Researcher: A loop phenylalanine, flanked by an aspartate and an arginine, stands out at this site on a putative two-component response regulator from Gordonia.

The target is: MSTAPLIVCVDDQREVGSALLRDLEPLTSHFTIVDCTSAAEAWEELEDADSHGRPIALLICDHLMPVETGVEFLTRVRSDFRFRGVHSILLTGMATQADTIEAINAAHLDRYVSKPWDPQRLLTVVEEELTRWVLESGLPTDRFEGCLAGDVIMRESWRDGTELRP

The starting minibinder is: MRFRFTPEEEPLLARMVVMRLAYRRGDEERYFAVRARLLRDPGYPDAYRKAKRSGALDRALERA

Predicted starting complex, target first:
């Protein structure tokens, strides 16, 4: 069995985790999605993956969780050299825009998505971040057919300052 | 408590300790080099599970 890269979802509410798995199901053709109900459970998954050399592409983490908030957790992950290349999406409920922006900036988060989410919007954001992760990792994009954002691929190739023909 | 590593497994435990010490020191290059050696050893997955389940790695780290 090939080692599909991981997408780790963290939310203490089981219904939210189930909805994430449902809405991201198209990505399971090339990614393994793991649903965790706590930051502690997610941390164990990250360490096990690293210990087995399994790539971790993306964390999708709820902000309001007991014990350790999503921002606190994602900050801890980002500061660990084992996980520095992991992309992140914060799921956030209603808060002032100032609070949300401050949290994003302080944690250097890649993206956020409001709860409740539109399933197509969530899938689009996830595909964009997975595409950036694939490109940053030097992996061939055609191995992930159907799971990536074509417009991000085109945009990143133009950044190299190369020919207009991709 | 009576968990023991075989002579074949003892070098794997020692390497796992080296990897954890590299992590604690922030030595990324050494961490990944040792991890790559462990991943090539066919005995590593079983030794890792044994060390994790038994607490042997944590105890060995206390002695290091």
């Amino acid at each position: 069995m090939s080692t599909a890269p991981l997408i780790v979802c963290v939310d203490d509410q089981r219904e939210v985790g189930s909805a994430l798995l449902r809405d991201l199901e198209p990505l399971t053709s090339h990614f393994t999605i793991v649903d965790c109900t706590s930051a502690a459970e997610a941390w164990e998954e990250l360490e096990d993956a690293d210990s087995h050399g399994r790539p971790i592409a993306l964390l999708i983490c709820d902000h309001l969780m007991p014990v350790e908030t999503g921002v606190e957790f994602l900050t801890r992950v980002r500061s660990d050299f084992r996980f520095r290349g992991v992309h992140s999406i914060l799921l956030t409920g209603m808060a002032t825009q100032a609070d949300t922006i401050e949290a994003i900036n302080a944690a250097h988060l890649d993206r956020y998505v409001s709860k409740p989410w539109d399933p197509q919007r969530l899938l689009t954001v996830v595909e964009e971040e997975l595409t950036r992760w694939v490109l940053e990792s030097g992996l061939p994009t055609d191995r992930f057919e159907g799971c990536l954002a074509g417009d991000v691929i085109m945009r990143e190739s133009w950044r190299d300052g190369t020919e207009l023909r991709p | 408590m009576r968990f023991r590593f075989t002579p074949e497994e003892e070098p794997l435990l020692a390497r796992m300790v080296v990897m954890r010490l590299a992590y604690r020191r922030g030595d990324e290059e050494r961490y990944f080099a040792v991890r790559a050696r462990l991943l090539r050893d066919p005995g590593y997955p079983d030794a890792y599970r044994k060390a994790k389940r038994s607490g042997a790695l944590d105890r060995a780290l206390e002695r290091a």

How do they meet?

Modeller: All structures and binding changes here are computed predictions, with no laboratory measurement behind them. Binder helices 1 and 2 surround that phenylalanine, target F81. Helices 2 and 3 meet an acidic target helix carrying E44, D48 and D50. Each trial swaps binder residues in the incumbent, the best design so far.

Researcher: Binder Y31 and R35 on helix 2 both bond to target D50, with Y31 also against F81 and R82. On helix 3, Y44 hydrogen-bonds to the target's S51 backbone. What does Y31L+R35Q+Y44S do to binding?

Modeller: Predicted strength falls sharply, and the binder has no reliable placement. Losing both a hydroxyl and a positive charge beside D50 may explain it.

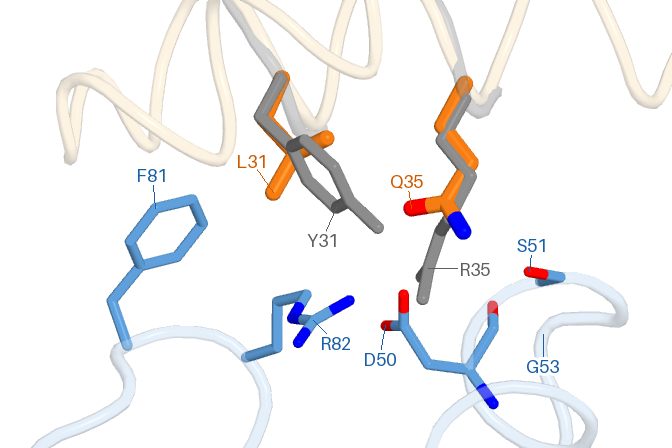
R35Q and Y31L are overlaid on the incumbent's pose, with old side chains gray, new ones orange, and target residues including D50, F81 and R82 blue. These views use one predicted model apiece and draw its polar contacts as dashes; the text goes by what most predictions agree on, which may be fewer bonds.

Researcher: Y23 on helix 1 hydrogen-bonds to target D80 and R82, while E28 on helix 2 pairs with target R84. Both touch F81. Is Y23E+E28M worth synthesizing for tighter binding?

Modeller: No, it is predicted to bind far worse, and its contacts are uncertain. Glutamate may repel D80, and methionine cannot keep the salt bridge.

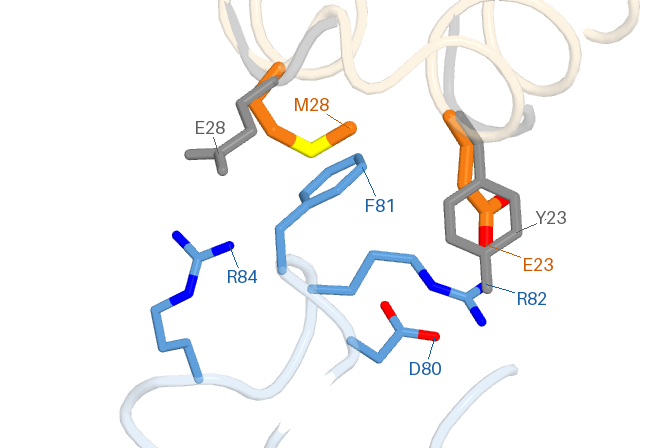
Y23E+E28M is overlaid near target D80, F81, R82 and R84.

Researcher: Binder Y31 and its neighbour F32 both rest against target F81. Does Y31I+F32I favour complex formation?

Modeller: It is strongly disfavoured in the prediction, with no dependable arrangement. Short, branched isoleucines probably cannot replace two flat rings, or the hydrogen bond to target D50.

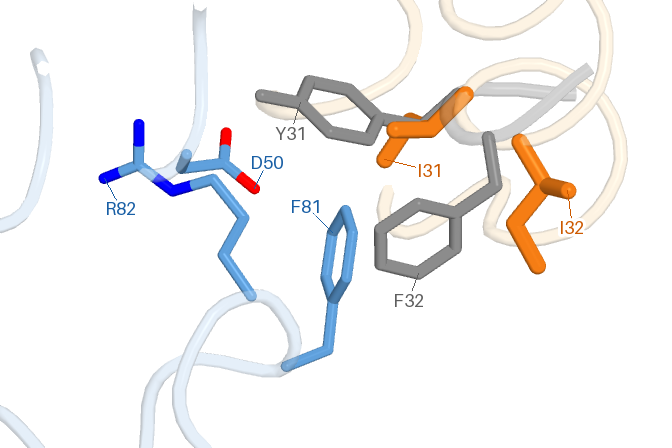
Y31I+F32I is overlaid near target D50, F81 and R82.

Researcher: Y48 on helix 3 hydrogen-bonds to target D48 and lies against S51 and H52. Is Y31H+R35H+Y48H, which also replaces both partners of target D50, worse than the incumbent?

Modeller: Yes, far worse as modelled, with no clear docking. Histidine is shorter than these residues and mostly neutral, so it may lack the reach and charge this acidic patch needs.

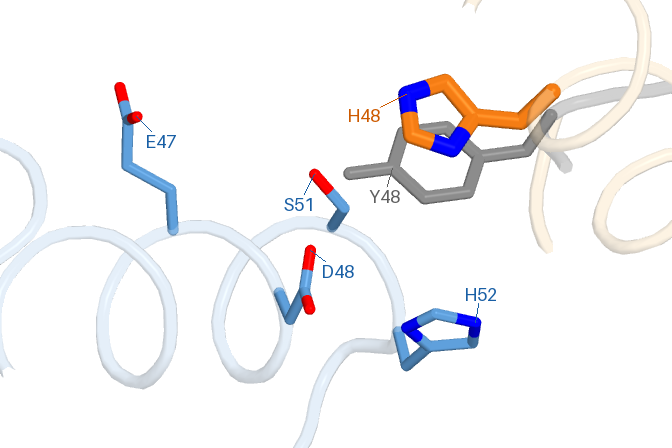
Y48H is overlaid near target D48, S51 and H52.

Researcher: Y23F+E28I+Y31F keeps the rings but removes the hydroxyls near target D80 and D50, and the charge facing R84. Could it tighten the hold?

Modeller: No, the expected hold is much looser, and the placement is unresolved. Greasy contact alone seems insufficient around F81, though the three losses cannot be separated.

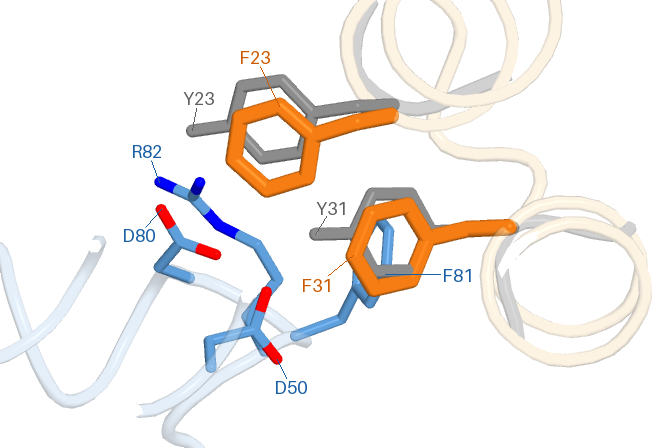
Y23F and Y31F are overlaid near target D50, D80, F81 and R82.

Researcher: How does E28P+Y31R+Y48F affect binding? The original residues bond to target R84, D50 and D48, respectively.

Modeller: Computed strength drops steeply, leaving no trustworthy contacts to read. Proline may distort helix 2, arginine may repel target R82, and phenylalanine lacks a hydroxyl for D48.

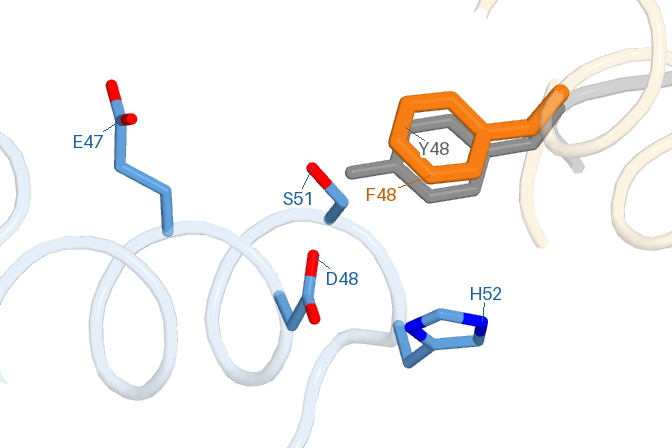
Y48F is overlaid near target D48, S51 and H52.

Researcher: Y31H+F32W resizes two rings that touch target F81, one of them also bonding to D50. Is it worth making?

Modeller: No, expect much weaker binding, with no convincing fit. Both positions stay aromatic, which suggests that ring shape and reach matter too.

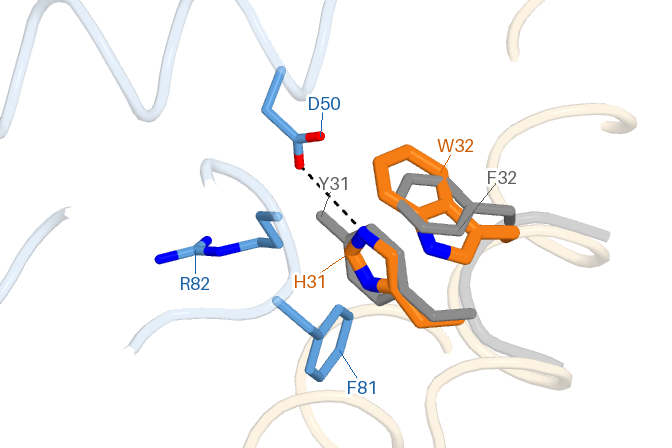
Y31H+F32W is shown with target D50, F81 and R82.

Researcher: Y23K+E28Y replaces the ring lying along target D80, F81 and R82, and the acid paired with R84. Is association favoured?

Modeller: It is heavily disfavoured as computed, and no firm arrangement emerges. Lysine could suit D80, but adding positive charge and removing negative charge near two target arginines is plausibly costly.

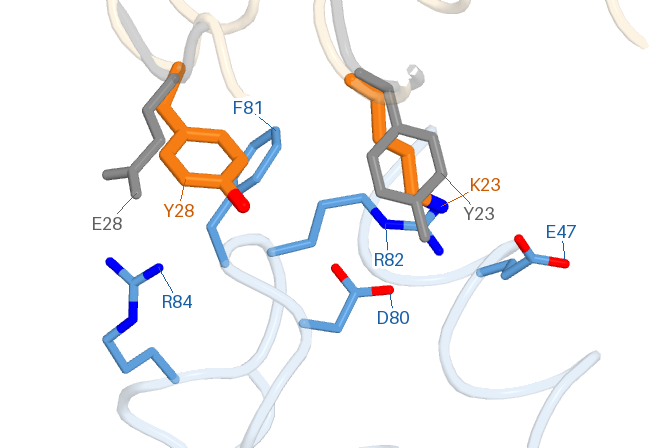
Y23K+E28Y is overlaid near target D80, F81, R82 and R84.

Researcher: L39 on helix 2 touches target H52 and G53, and binder Y48 bonds to target D48. Is L39R+Y48W worse at binding?

Modeller: Yes, it is predicted to be far worse. Yet R39 adds a hydrogen bond to the H52 backbone, and W48 bonds to target D48 and S51. Elsewhere, binder K52 loses its salt bridge to D48, while binder R20 pairs with target E47 but approaches the like-charged R82. The lost bridge and that repulsion may outweigh the gains.

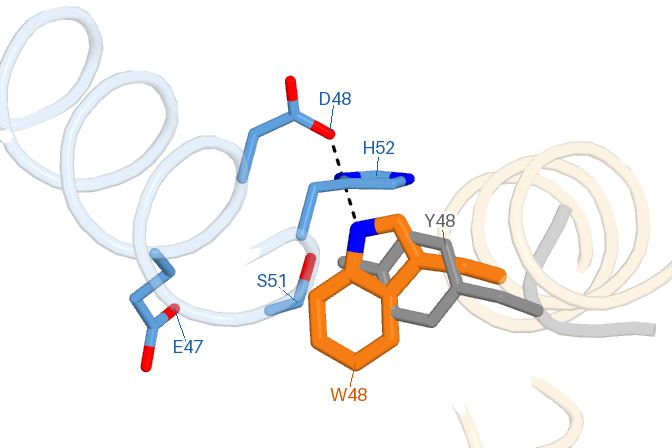
Y48W is shown with target E47, D48, S51 and H52.

Researcher: Y23Q+F32Q+R35E removes two rings from target F81 and reverses the charge paired with D50. What is the impact?

Modeller: Modelled binding weakens greatly, without a credible docking. F81 probably loses cover, while the new glutamate would face another acid.

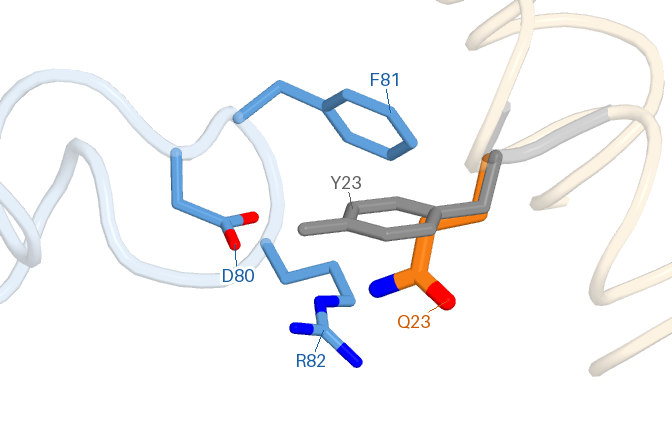
Y23Q is overlaid near target D80, F81 and R82.

Researcher: Y23H+F32Y+L39R changes those same rings at target F81, plus the leucine against H52 and G53. Does it merit synthesis?

Modeller: Likely yes: predicted binding improves, and it becomes the incumbent. H23 keeps the hydrogen bonds to target D80 and R82, Y32 stays on F81, and R39 bonds to the H52 backbone. Binder R35 and Y44 also gain packing against target S51 and H52, respectively. Preserving the loop contacts while gripping the helix end more fully may be the benefit, but no single swap can take the credit.

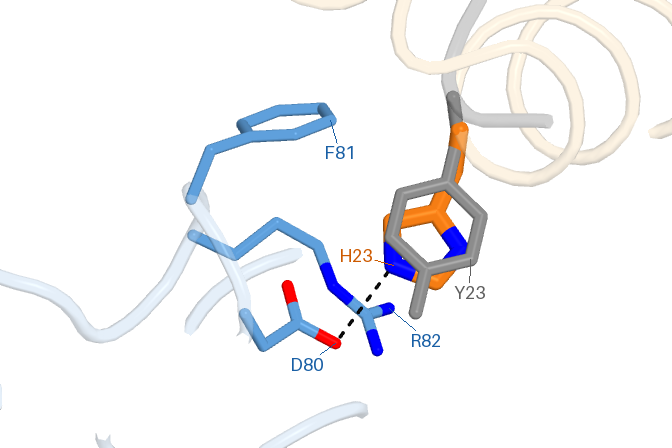
Y23H is shown with target D80, F81 and R82.

Researcher: Binder H23 now bonds to target D80 and R82, and R35 still pairs with target D50. Does H23W+R35S favour the complex?

Modeller: The prediction strongly disfavours it and leaves the binder's position in doubt. Tryptophan may crowd the loop, and serine offers neither arginine's length nor its charge.

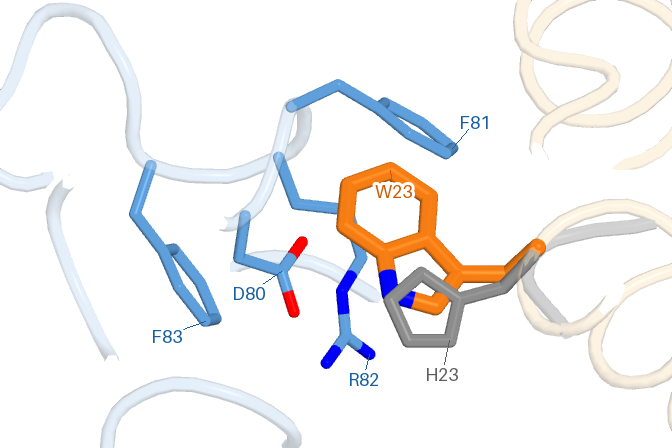
H23W is overlaid near target D80, F81 and R82.

Researcher: P11 on helix 1 and D58 on helix 4 make no lasting contact with the target. Is P11A+D58A worse than the incumbent?

Modeller: No, it is predicted to bind better, and both swaps carry forward. Neither alanine engages the target, so contacts do not explain the gain. Alanine suits helices and might steady the binder's fold.

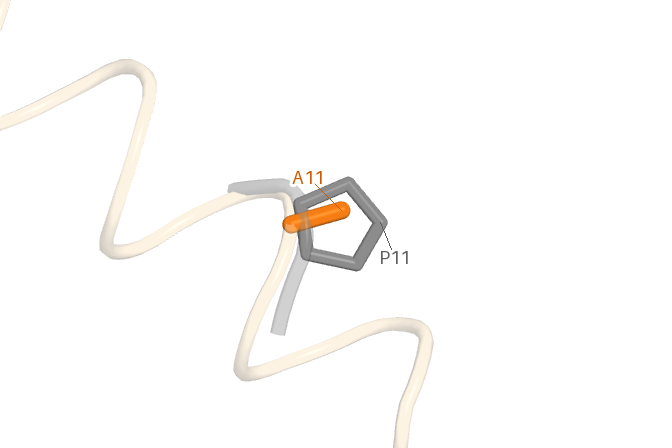
P11A is shown with no target residue close enough to draw.

Researcher: R40 on helix 2 has no regular target partner, whereas binder Y48 lies against target D48, S51 and H52. Could R40E+Y48W give a tighter hold?

Modeller: No, the computed hold is far looser. E40 stays unengaged, W48 keeps tyrosine's contacts, including the D48 hydrogen bond, and binder P45 now touches target H52. These contacts offer no clear cause, though extra negative charge may be unwelcome near an acidic target.

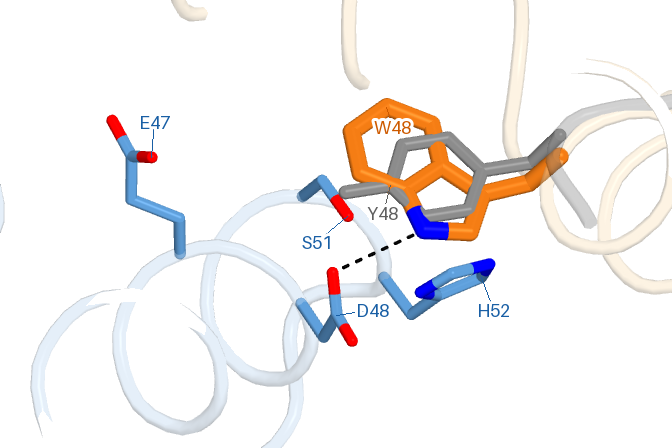
Y48W is shown beside target D48, S51 and H52.

Researcher: E8A+Y48W+E62A changes that same partner of target D48, plus two glutamates outside the interface, on helices 1 and 4. Is it worth making?

Modeller: No, it is expected to bind much worse, although W48 again keeps the contacts and the alanines add none. Three large losses share Y48W with different companions, which implicates the bulkier ring without isolating it.

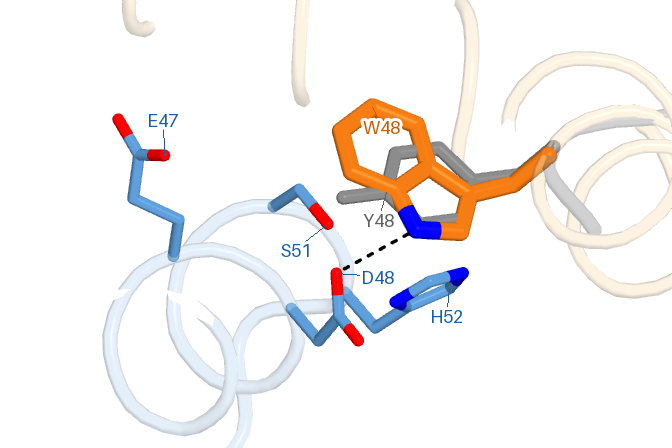
Y48W is drawn with target E47, D48, S51 and H52.

Researcher: K52 on helix 3 forms salt bridges with target E44 and D48, while binder H23 and E28 hold the F81 loop. What does H23F+E28L+K52E do?

Modeller: Predicted binding decreases sharply, with no reliable complex. The swaps probably strip polar bonds from the loop while setting an acid against two acids.

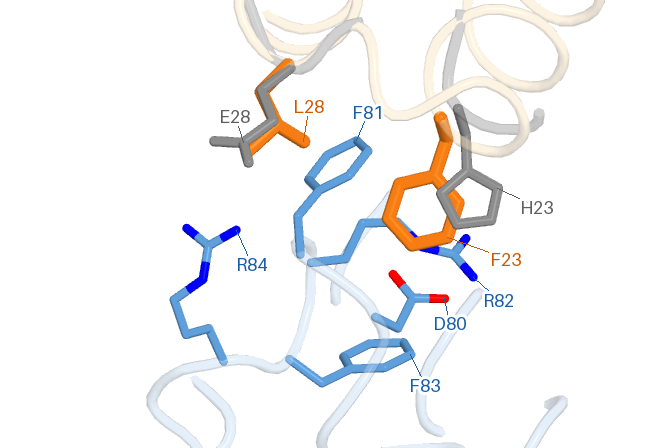
H23F and E28L are overlaid near target D80, F81, R82 and R84.

Researcher: Which design comes out best overall?

Modeller: The one carrying P11A+Y23H+F32Y+L39R+D58A, with a confidently modelled interface and far better predicted binding than the start.

Its sequence is: MRFRFTPEEEALLARMVVMRLAHRRGDEERYYAVRARLRRDPGYPDAYRKAKRSGALARALERA

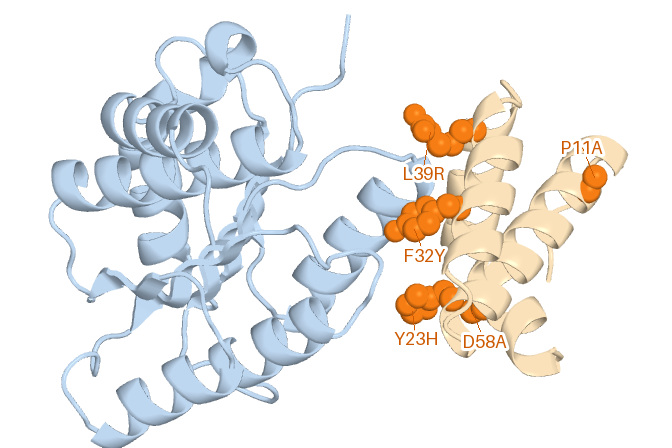
The whole final complex shows the target in pale blue, the binder in pale orange, and side chains changed from the start as orange spheres.

Researcher: What does this target want from a binder?

Modeller: Around target F81, the predictions favour rings backed by polar bonds. Binder position 23 takes histidine or tyrosine to reach target D80 and R82, position 32 takes tyrosine or phenylalanine, and glutamate at 28 pairs with target R84. Tyrosine at 31 links this loop to target D50.

Along the acidic helix, they favour positive charges and hydrogen-bond donors on the binder: R35 for target D50, K52 for E44 and D48, Y48 for D48, and Y44 and R39 for the backbone at S51 and H52. Away from the interface, alanines at binder 11 and 58 help as a pair.

They disfavour combinations that put acids opposite target acids, trade polar partners for purely greasy ones, replace binder Y31 or R35, or put tryptophan at 48. Because every trial combines swaps, each preference for a single position remains an inference.